# Changing a minibinder's interface with a DUF2188 protein

The target is a DUF2188 domain-containing protein from Enterobacterales, possibly one domain of a longer chain. Its binding site combines hydrophobic strand residues with loops that carry prolines and aspartates.

Target sequence: MFNENFLPPDPDNPGWVIAWGVVKSEKWDLAGVYGNQEDANAKAEEMGDDYQVHFGSHKLGTKDFIWND

Starting binder, 80 residues: SLEMEKATVAIAQGISAYFVEKVKENANERVLRGVKTFKAIVDILIKRVKDEEVRQSLYGVSLLALHLAQKAERKIKAAQ

Predicted structure:
Amino acid sequence: MFNENFLPPDPDNPGWVIAWGVVKSEKWDLAGVYGNQEDANAKAEEMGDDYQVHFGSHKLGTKDFIWND
Amino acid sequence: SLEMEKATVAIAQGISAYFVEKVKENANERVLRGVKTFKAIVDILIKRVKDEEVRQSLYGVSLLALHLAQKAERKIKAAQ
Repeated sequence: MFNENFLPPDPDNPGWVIAWGVVKSEKWDLAGVYGNQEDANAKAEEMGDDYQVHFGSHKLGTKDFIWND
Repeated sequence: SLEMEKATVAIAQGISAYFVEKVKENANERVLRGVKTFKAIVDILIKRVKDEEVRQSLYGVSLLALHLAQKAERKIKAAQ
């Protein structure tokens, strides 16, 4: 599902990687994680207005994604 | 050469590890400027290297540097 093979490890959270995430906050969904904003923006456009792009950290093997404002 | 490009990756990864610790220890304006400058240099290298695996490794370093810059910015703002 997610192409995680070049994403750098999050130095603060073992098992997490730094990524651009495409997320829906209401009825949580993580549609994808990406290494650049452009790919994430394209996915968010495909998914619709409920999805947002954030730069954050993704737990490998899950749908978990966190970011800071 | 590929050997030089691999050495470049190793150096960039070492510098990123240095900044991980500096941002953790003391995230000030000098550190933030250093991280941003480092990212800019890595982004130039990404465009110039020939080997795709080298490019992907450097891209990971660039992404980590972006993370560190944002972390430094948050810590500086929180200290105001």

The target's strands present Ile18, Trp20 and Phe55, and its loops add Phe6, Pro8, Pro11, Asp12, Gly35 and Asn68. The binder meets them with its third helix, plus Val20 from its first. All structures and outcomes here are computed predictions, not measurements. Each step changes binder residues in the best design so far.

## Step 1: Gln56 to Trp and Gln70 to Trp

Changing both Gln56 and Gln70 to Trp is expected to hurt binding, so neither is kept. Trp56 retains glutamine's contact with target Phe6, reaches Asn3 and hydrogen bonds to the Met1 backbone. Trp70 stays on target Phe55 and adds Asn68, while binder Tyr59 picks up target Phe2. These gains don't explain the setback.

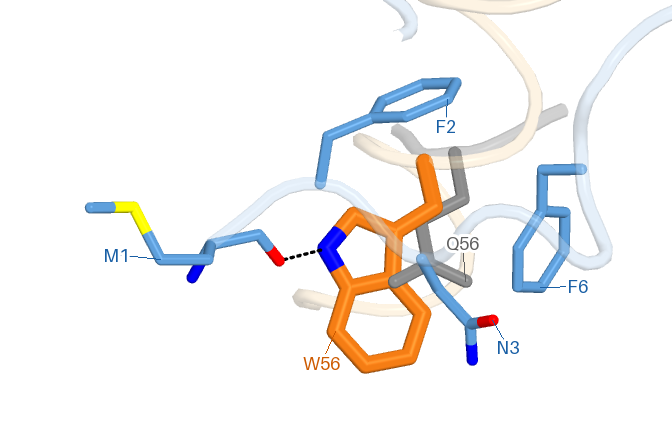
Gln56 to Trp near target Met1, Asn3 and Phe6, with the old side chain gray, the new one orange and target residues blue. Throughout, dashed lines are the polar contacts of just the one model drawn; some don't hold up in repeat predictions, and the text doesn't count them.

## Step 2: Leu63 to Trp

Leu63 to Trp is predicted to diminish binding sharply. The leucine sits mid-interface against target Pro8, Ile18, Gly35 and Phe55, whereas the variant cannot be placed reliably. An indole is probably too bulky for such an enclosed spot.

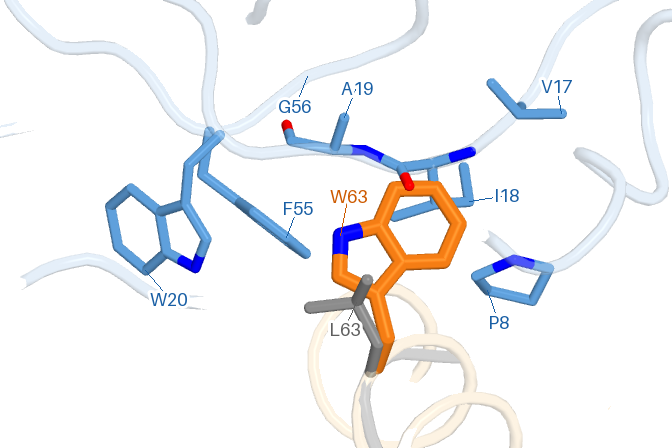
Leu63 to Trp, overlaid on the earlier design's pose, among target Pro8, Ile18, Trp20 and Phe55.

## Step 3: Leu64 to Trp and Gln70 to Phe

Together, Leu64 to Trp and Gln70 to Phe are expected to hurt badly. Leu64 lies against target Pro8 and Pro11, and Gln70 against target Phe55. With both enlarged, no dependable arrangement emerges. Either ring could be crowding the helix off the surface.

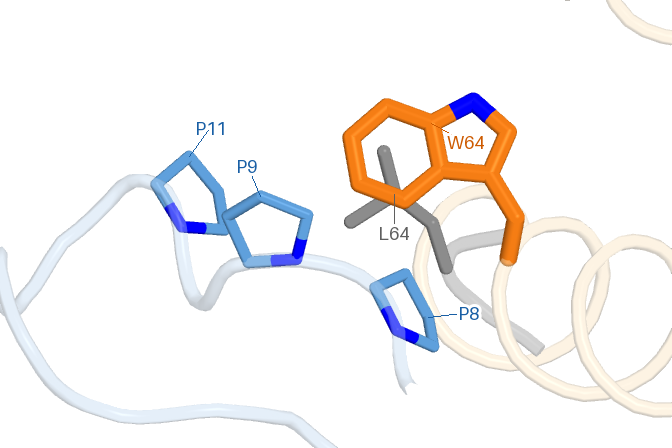
Leu64 to Trp beside target Pro8, Pro9 and Pro11.

## Step 4: Leu66 to Phe and Arg74 to Gln

With Leu66 to Phe and Arg74 to Gln, predicted binding falls steeply. Leu66 normally rests on target Trp20 and Phe55, and Arg74 on target Asn68, but the variant's position is uncertain. Extra bulk at 66 or lost reach and charge at 74 could be responsible.

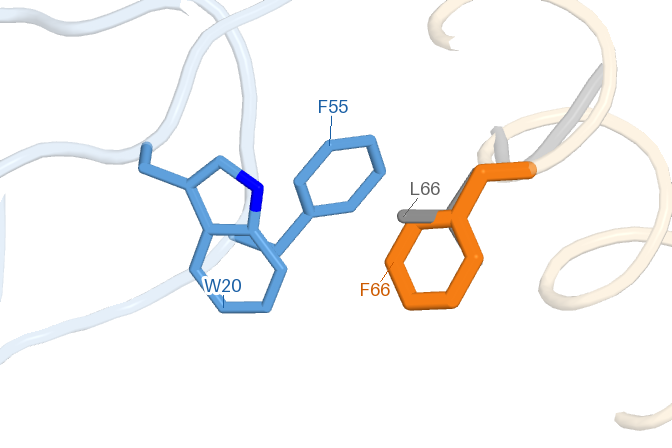
Leu66 to Phe next to target Trp20 and Phe55.

## Step 5: Arg74 to Lys

Arg74 to Lys is expected to hurt binding greatly. Arginine lies against target Asn68, which lysine only grazes. Both are positive, so the broad, flat guanidinium group seems to offer something that charge alone does not.

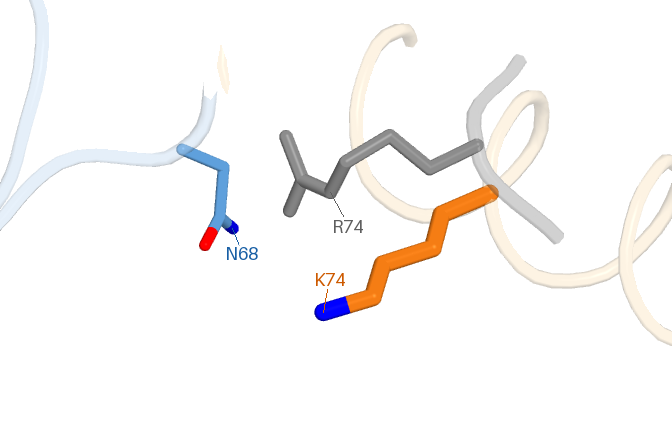
Arg74 to Lys beside target Asn68.

## Step 6: Leu64 to His

Changing Leu64 to His brings a large predicted loss of binding. Leucine's fit against target Pro8 and Pro11 gives way to a poorly defined complex. Proline rings present nonpolar faces, which likely suit an aliphatic side chain better than a polar imidazole.

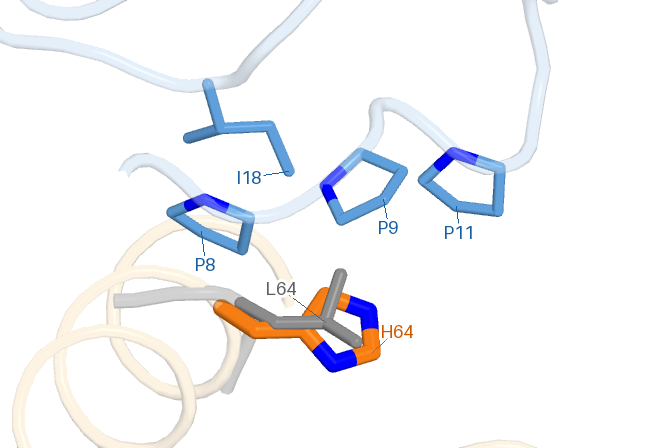
Leu64 to His near target Pro8, Pro9, Pro11 and Ile18.

## Step 7: Val20 to Met and Leu66 to Phe

Pairing Val20 to Met with Leu66 to Phe is predicted to diminish binding severely. Val20 touches target Pro11 and Leu66 meets target Trp20 and Phe55, but the new contacts cannot be trusted. Phe66 also appeared in step 4, making it a suspect, though neither step isolates it.

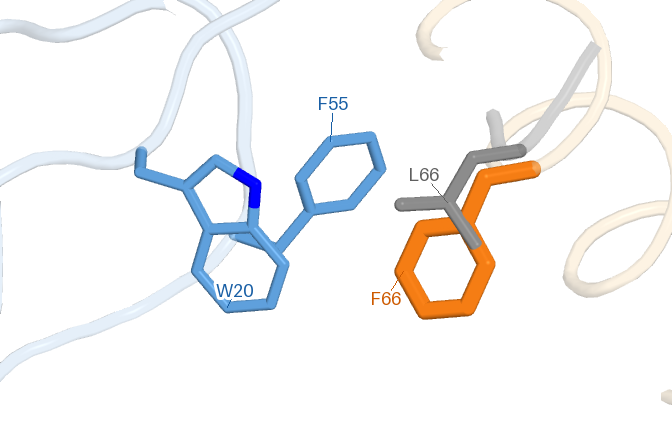
Leu66 to Phe with target Trp20 and Phe55.

## Step 8: Leu66 to Val and Lys71 to Arg

Leu66 to Val with Lys71 to Arg is expected to do substantial harm. The binder finds no convincing placement. Shorter valine may miss the target's aromatic rings, and it is less comfortable in a helix. Arginine could also disturb the salt bridge Lys71 makes with target Asp12.

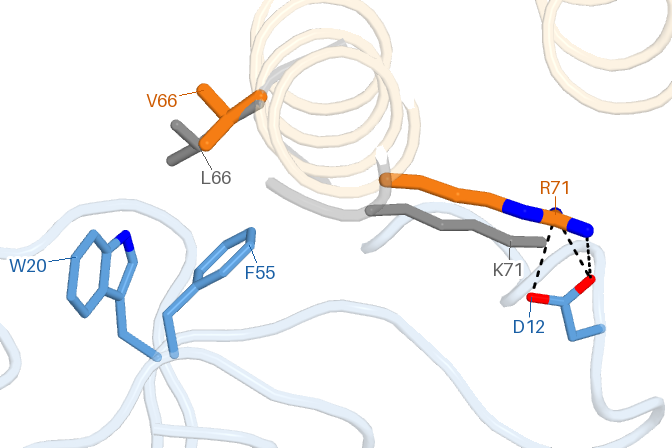
Leu66 to Val and Lys71 to Arg near target Asp12, Trp20 and Phe55.

## Step 9: Gln56 to Leu and His67 to Ile

After Gln56 to Leu and His67 to Ile, predicted binding is much weaker, so the starting design remains the best so far. Gln56 contacts target Phe6, and His67 lies among target Pro11, Ile18 and Phe55. The variant's docking is unclear; losing the flat ring at 67 is one possible cause.

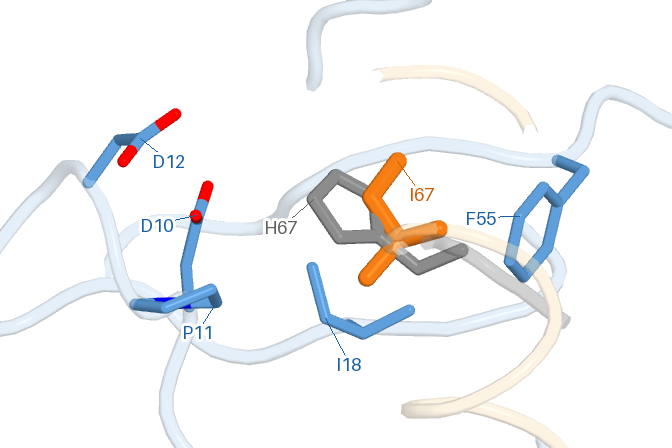
His67 to Ile among target Pro11, Ile18 and Phe55.

## Step 10: His67 to Phe

His67 to Phe is predicted to boost binding and is carried forward. Phenylalanine touches the same target residues as histidine: Pro11, Ile18 and Phe55. All are nonpolar, so keeping a flat ring while removing its polar nitrogens plausibly improves the match.

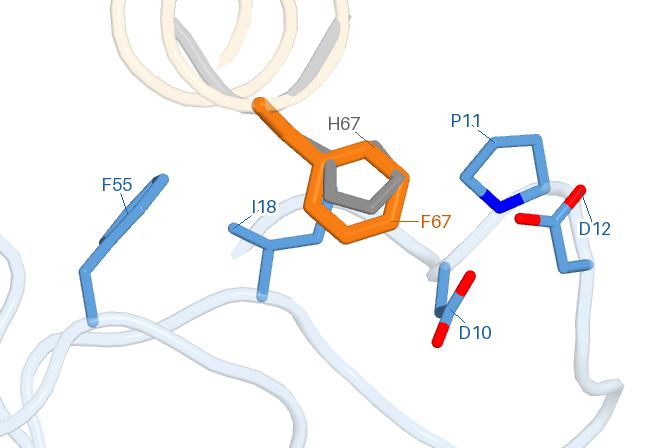
His67 to Phe among target Pro11, Ile18 and Phe55.

## Step 11: Val20 to Ile and Phe67 to Tyr

Val20 to Ile plus Phe67 to Tyr leaves predicted binding about level, and the pair is not adopted. Ile20 meets target Pro11 as valine did. Tyr67 keeps the ring's contacts and adds a hydrogen bond to target Asp12, which may merely replace bonds to water.

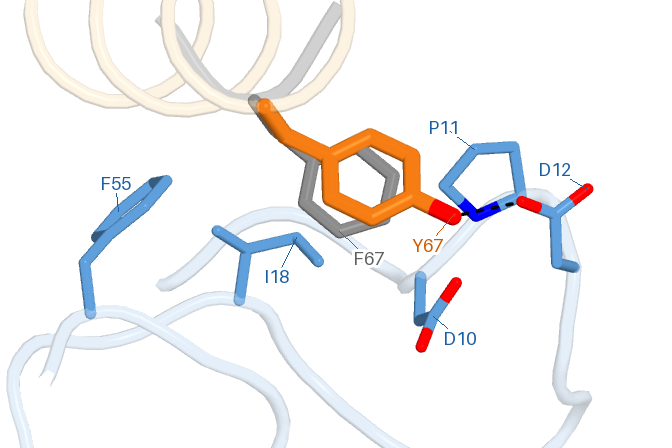
Phe67 to Tyr near target Pro11, Asp12, Ile18 and Phe55.

## Step 12: Leu66 to Trp

Leu66 to Trp is expected to hurt severely. Leucine fits against target Trp20 and Phe55, while tryptophan leaves the binding mode unresolved. Along with the Phe and Val variants, this suggests that leucine's particular size and shape matter here.

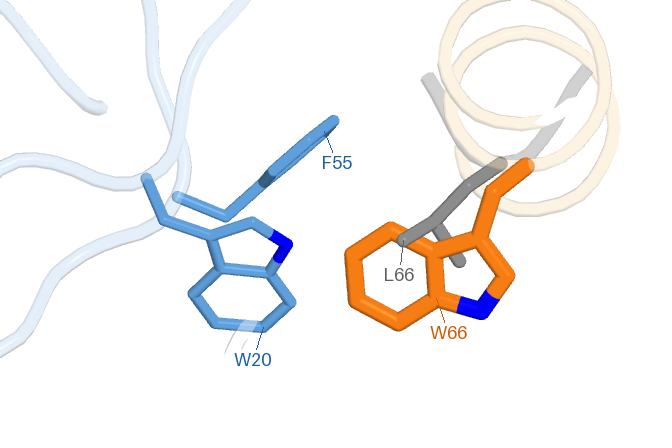
Leu66 to Trp beside target Trp20 and Phe55.

## Step 13: Phe67 to Tyr and Arg74 to Tyr

Changing both Phe67 and Arg74 to Tyr greatly diminishes predicted binding. Tyr67 again keeps its packing and bonds to target Asp12, but Tyr74 loses target Asn68 and finds no lasting partner. Since Tyr67 was tolerated in step 11, losing arginine is the likelier cause.

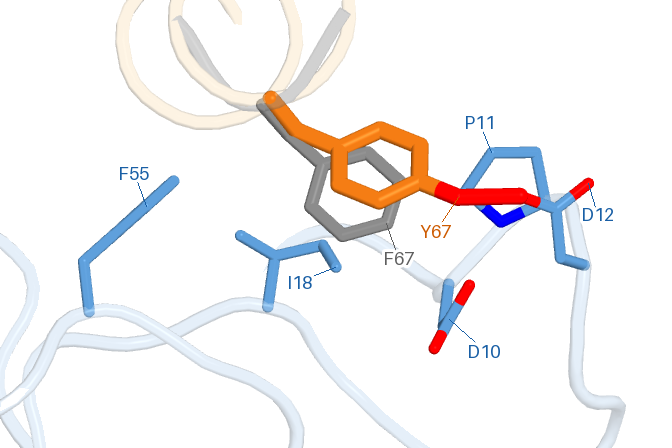
Phe67 to Tyr with target Pro11, Asp12, Ile18 and Phe55.

## Step 14: Phe67 to Val and Lys71 to Asp

Phe67 to Val and Lys71 to Asp come at a heavy predicted cost to binding. No reliable complex is modelled. Valine probably underfills the ring's space, and aspartate would replace a salt bridge with repulsion from target Asp12, but the effects cannot be separated.

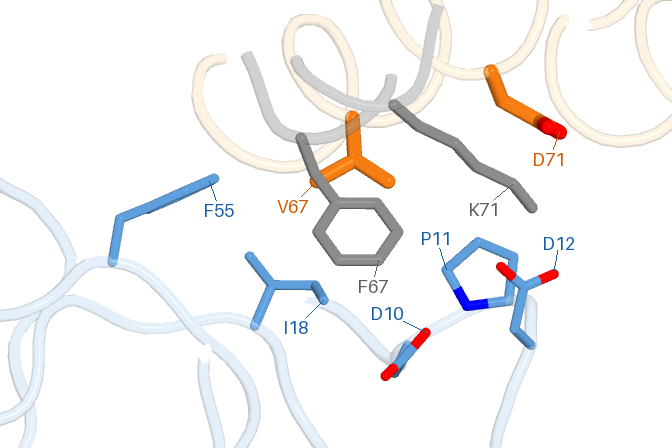
Phe67 to Val and Lys71 to Asp near target Pro11, Asp12, Ile18 and Phe55.

## Step 15: Phe67 to Arg and Gln70 to Tyr

Combining Phe67 to Arg with Gln70 to Tyr is expected to hurt a great deal. Arg67 forms salt bridges with target Asp10 and Asp12 and a hydrogen bond to Asn68, while Tyr70 keeps target Phe55 and adds Asp69. However, binder positions 20 and 67 both lose target Pro11, and Arg74 trades its packing against target Asn68 for a backbone hydrogen bond. The new polar contacts may not repay the lost packing.

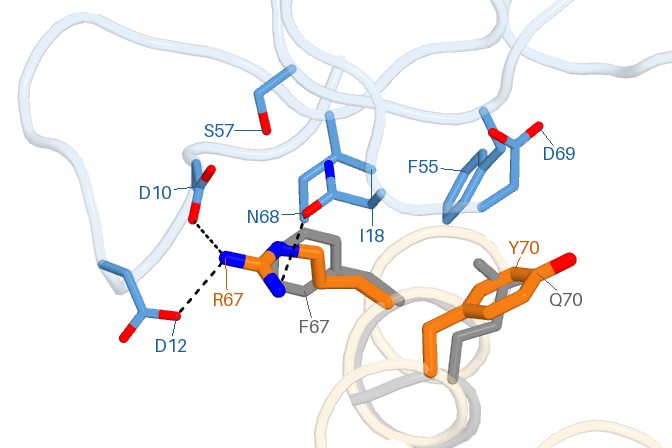
Phe67 to Arg and Gln70 to Tyr near target Asp10, Asp12, Phe55, Asn68 and Asp69.

## Step 16: Gln56 to Trp

Alone, Gln56 to Trp is expected to make little difference, so glutamine stays. The indole keeps target Phe6 and adds Asn3 without evident benefit. This points toward Trp70 as the problem in step 1, although the binder then had His67.

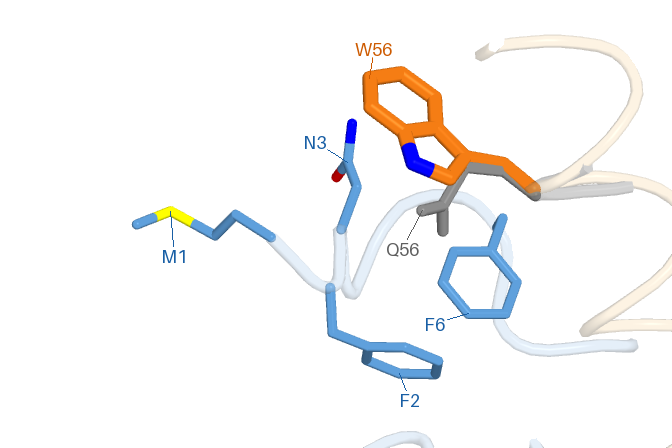
Gln56 to Trp beside target Met1, Phe2, Asn3 and Phe6.

## Step 17: Tyr59 to Met and Gly60 to Ala

Tyr59 to Met with Gly60 to Ala is expected to help, and both are kept. Tyr59 bonded to the target's Gly35 backbone at the start but by now has no stable contact, and neither does Met59. Gly60 only brushes target Phe6 and Pro8, whereas alanine settles against Pro8. Its methyl may fill a gap and steady the helix, though either change could contribute.

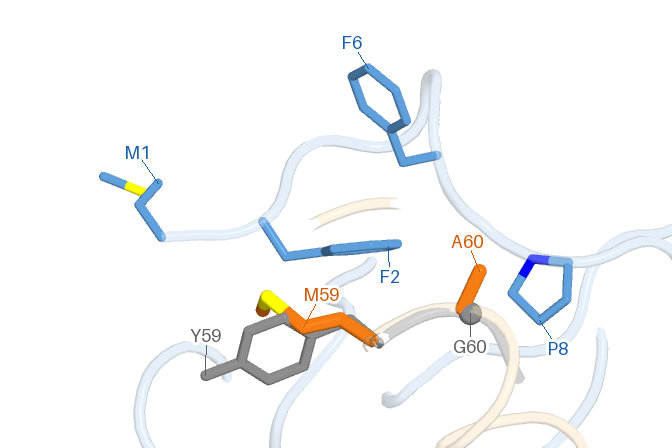
Gly60 to Ala and Tyr59 to Met near target Phe2, Phe6 and Pro8.

## Step 18: Val20 to Asn and Met59 to Asn

Changing Val20 and Met59 both to Asn is predicted to boost binding, giving a new best design so far. Asn20 stays against target Pro11, and Asn59 hydrogen bonds to the target's Gly35 backbone, which methionine did not engage. Meanwhile, Leu63 loses target Ile18 and Leu64 loses target Pro8. The new bond may outweigh those losses, but Asn59 is not tested alone.

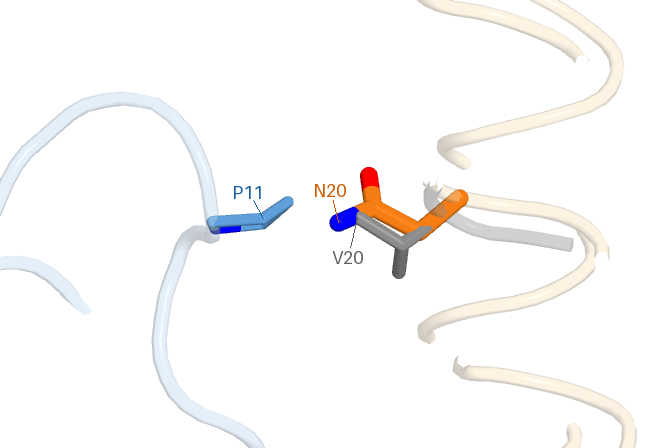
Val20 to Asn beside target Pro11.

## Step 19: Ala60 to Met and Gln70 to Glu

With Ala60 to Met and Gln70 to Glu, predicted binding is essentially unchanged, and neither is retained. Met60 extends beyond target Pro8 to Phe6 and Leu7, while Glu70 stays on target Phe55. Either the extra packing adds little or the new charge offsets it.

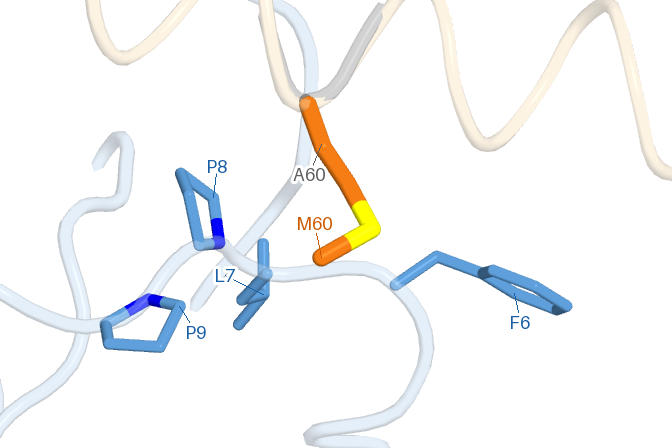
Ala60 to Met along target Phe6, Leu7, Pro8 and Pro9.

## The resulting design

The best design overall comes from step 18 and is predicted to bind far better than the start, with a confidently modelled interface. It carries Val20 to Asn, Tyr59 to Asn, Gly60 to Ala and His67 to Phe.

Final sequence: SLEMEKATVAIAQGISAYFNEKVKENANERVLRGVKTFKAIVDILIKRVKDEEVRQSLNAVSLLALFLAQKAERKIKAAQ

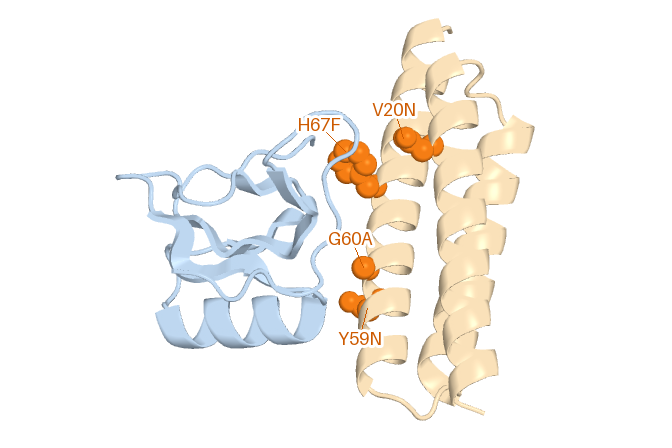
The final complex, with the target pale blue, the binder pale orange and side chains that differ from the start as orange spheres.

## What this target wants from a binder

The predictions favor a closely fitted hydrophobic helix face: Leu63 against target Pro8 and Gly35, Leu64 against target Pro11, and Leu66 against target Trp20 and Phe55. Binder position 67 does best with a phenyl ring among target Pro11, Ile18 and Phe55.

Around that core, they favor Lys71 opposite target Asp12 and arginine at 74 against target Asn68. Ala60 on target Pro8, Asn59 bonded to the target's Gly35 backbone and Asn20 on target Pro11 are also favored, though each arrived in a pair of changes. Position 56 accepts Gln or Trp.

The predictions argue against tryptophan at 63 or 66, histidine at 64 and replacing Arg74, and, less directly, against giving up the ring at 67. Added contacts often bring no predicted gain here, so preserve the fit of the core first.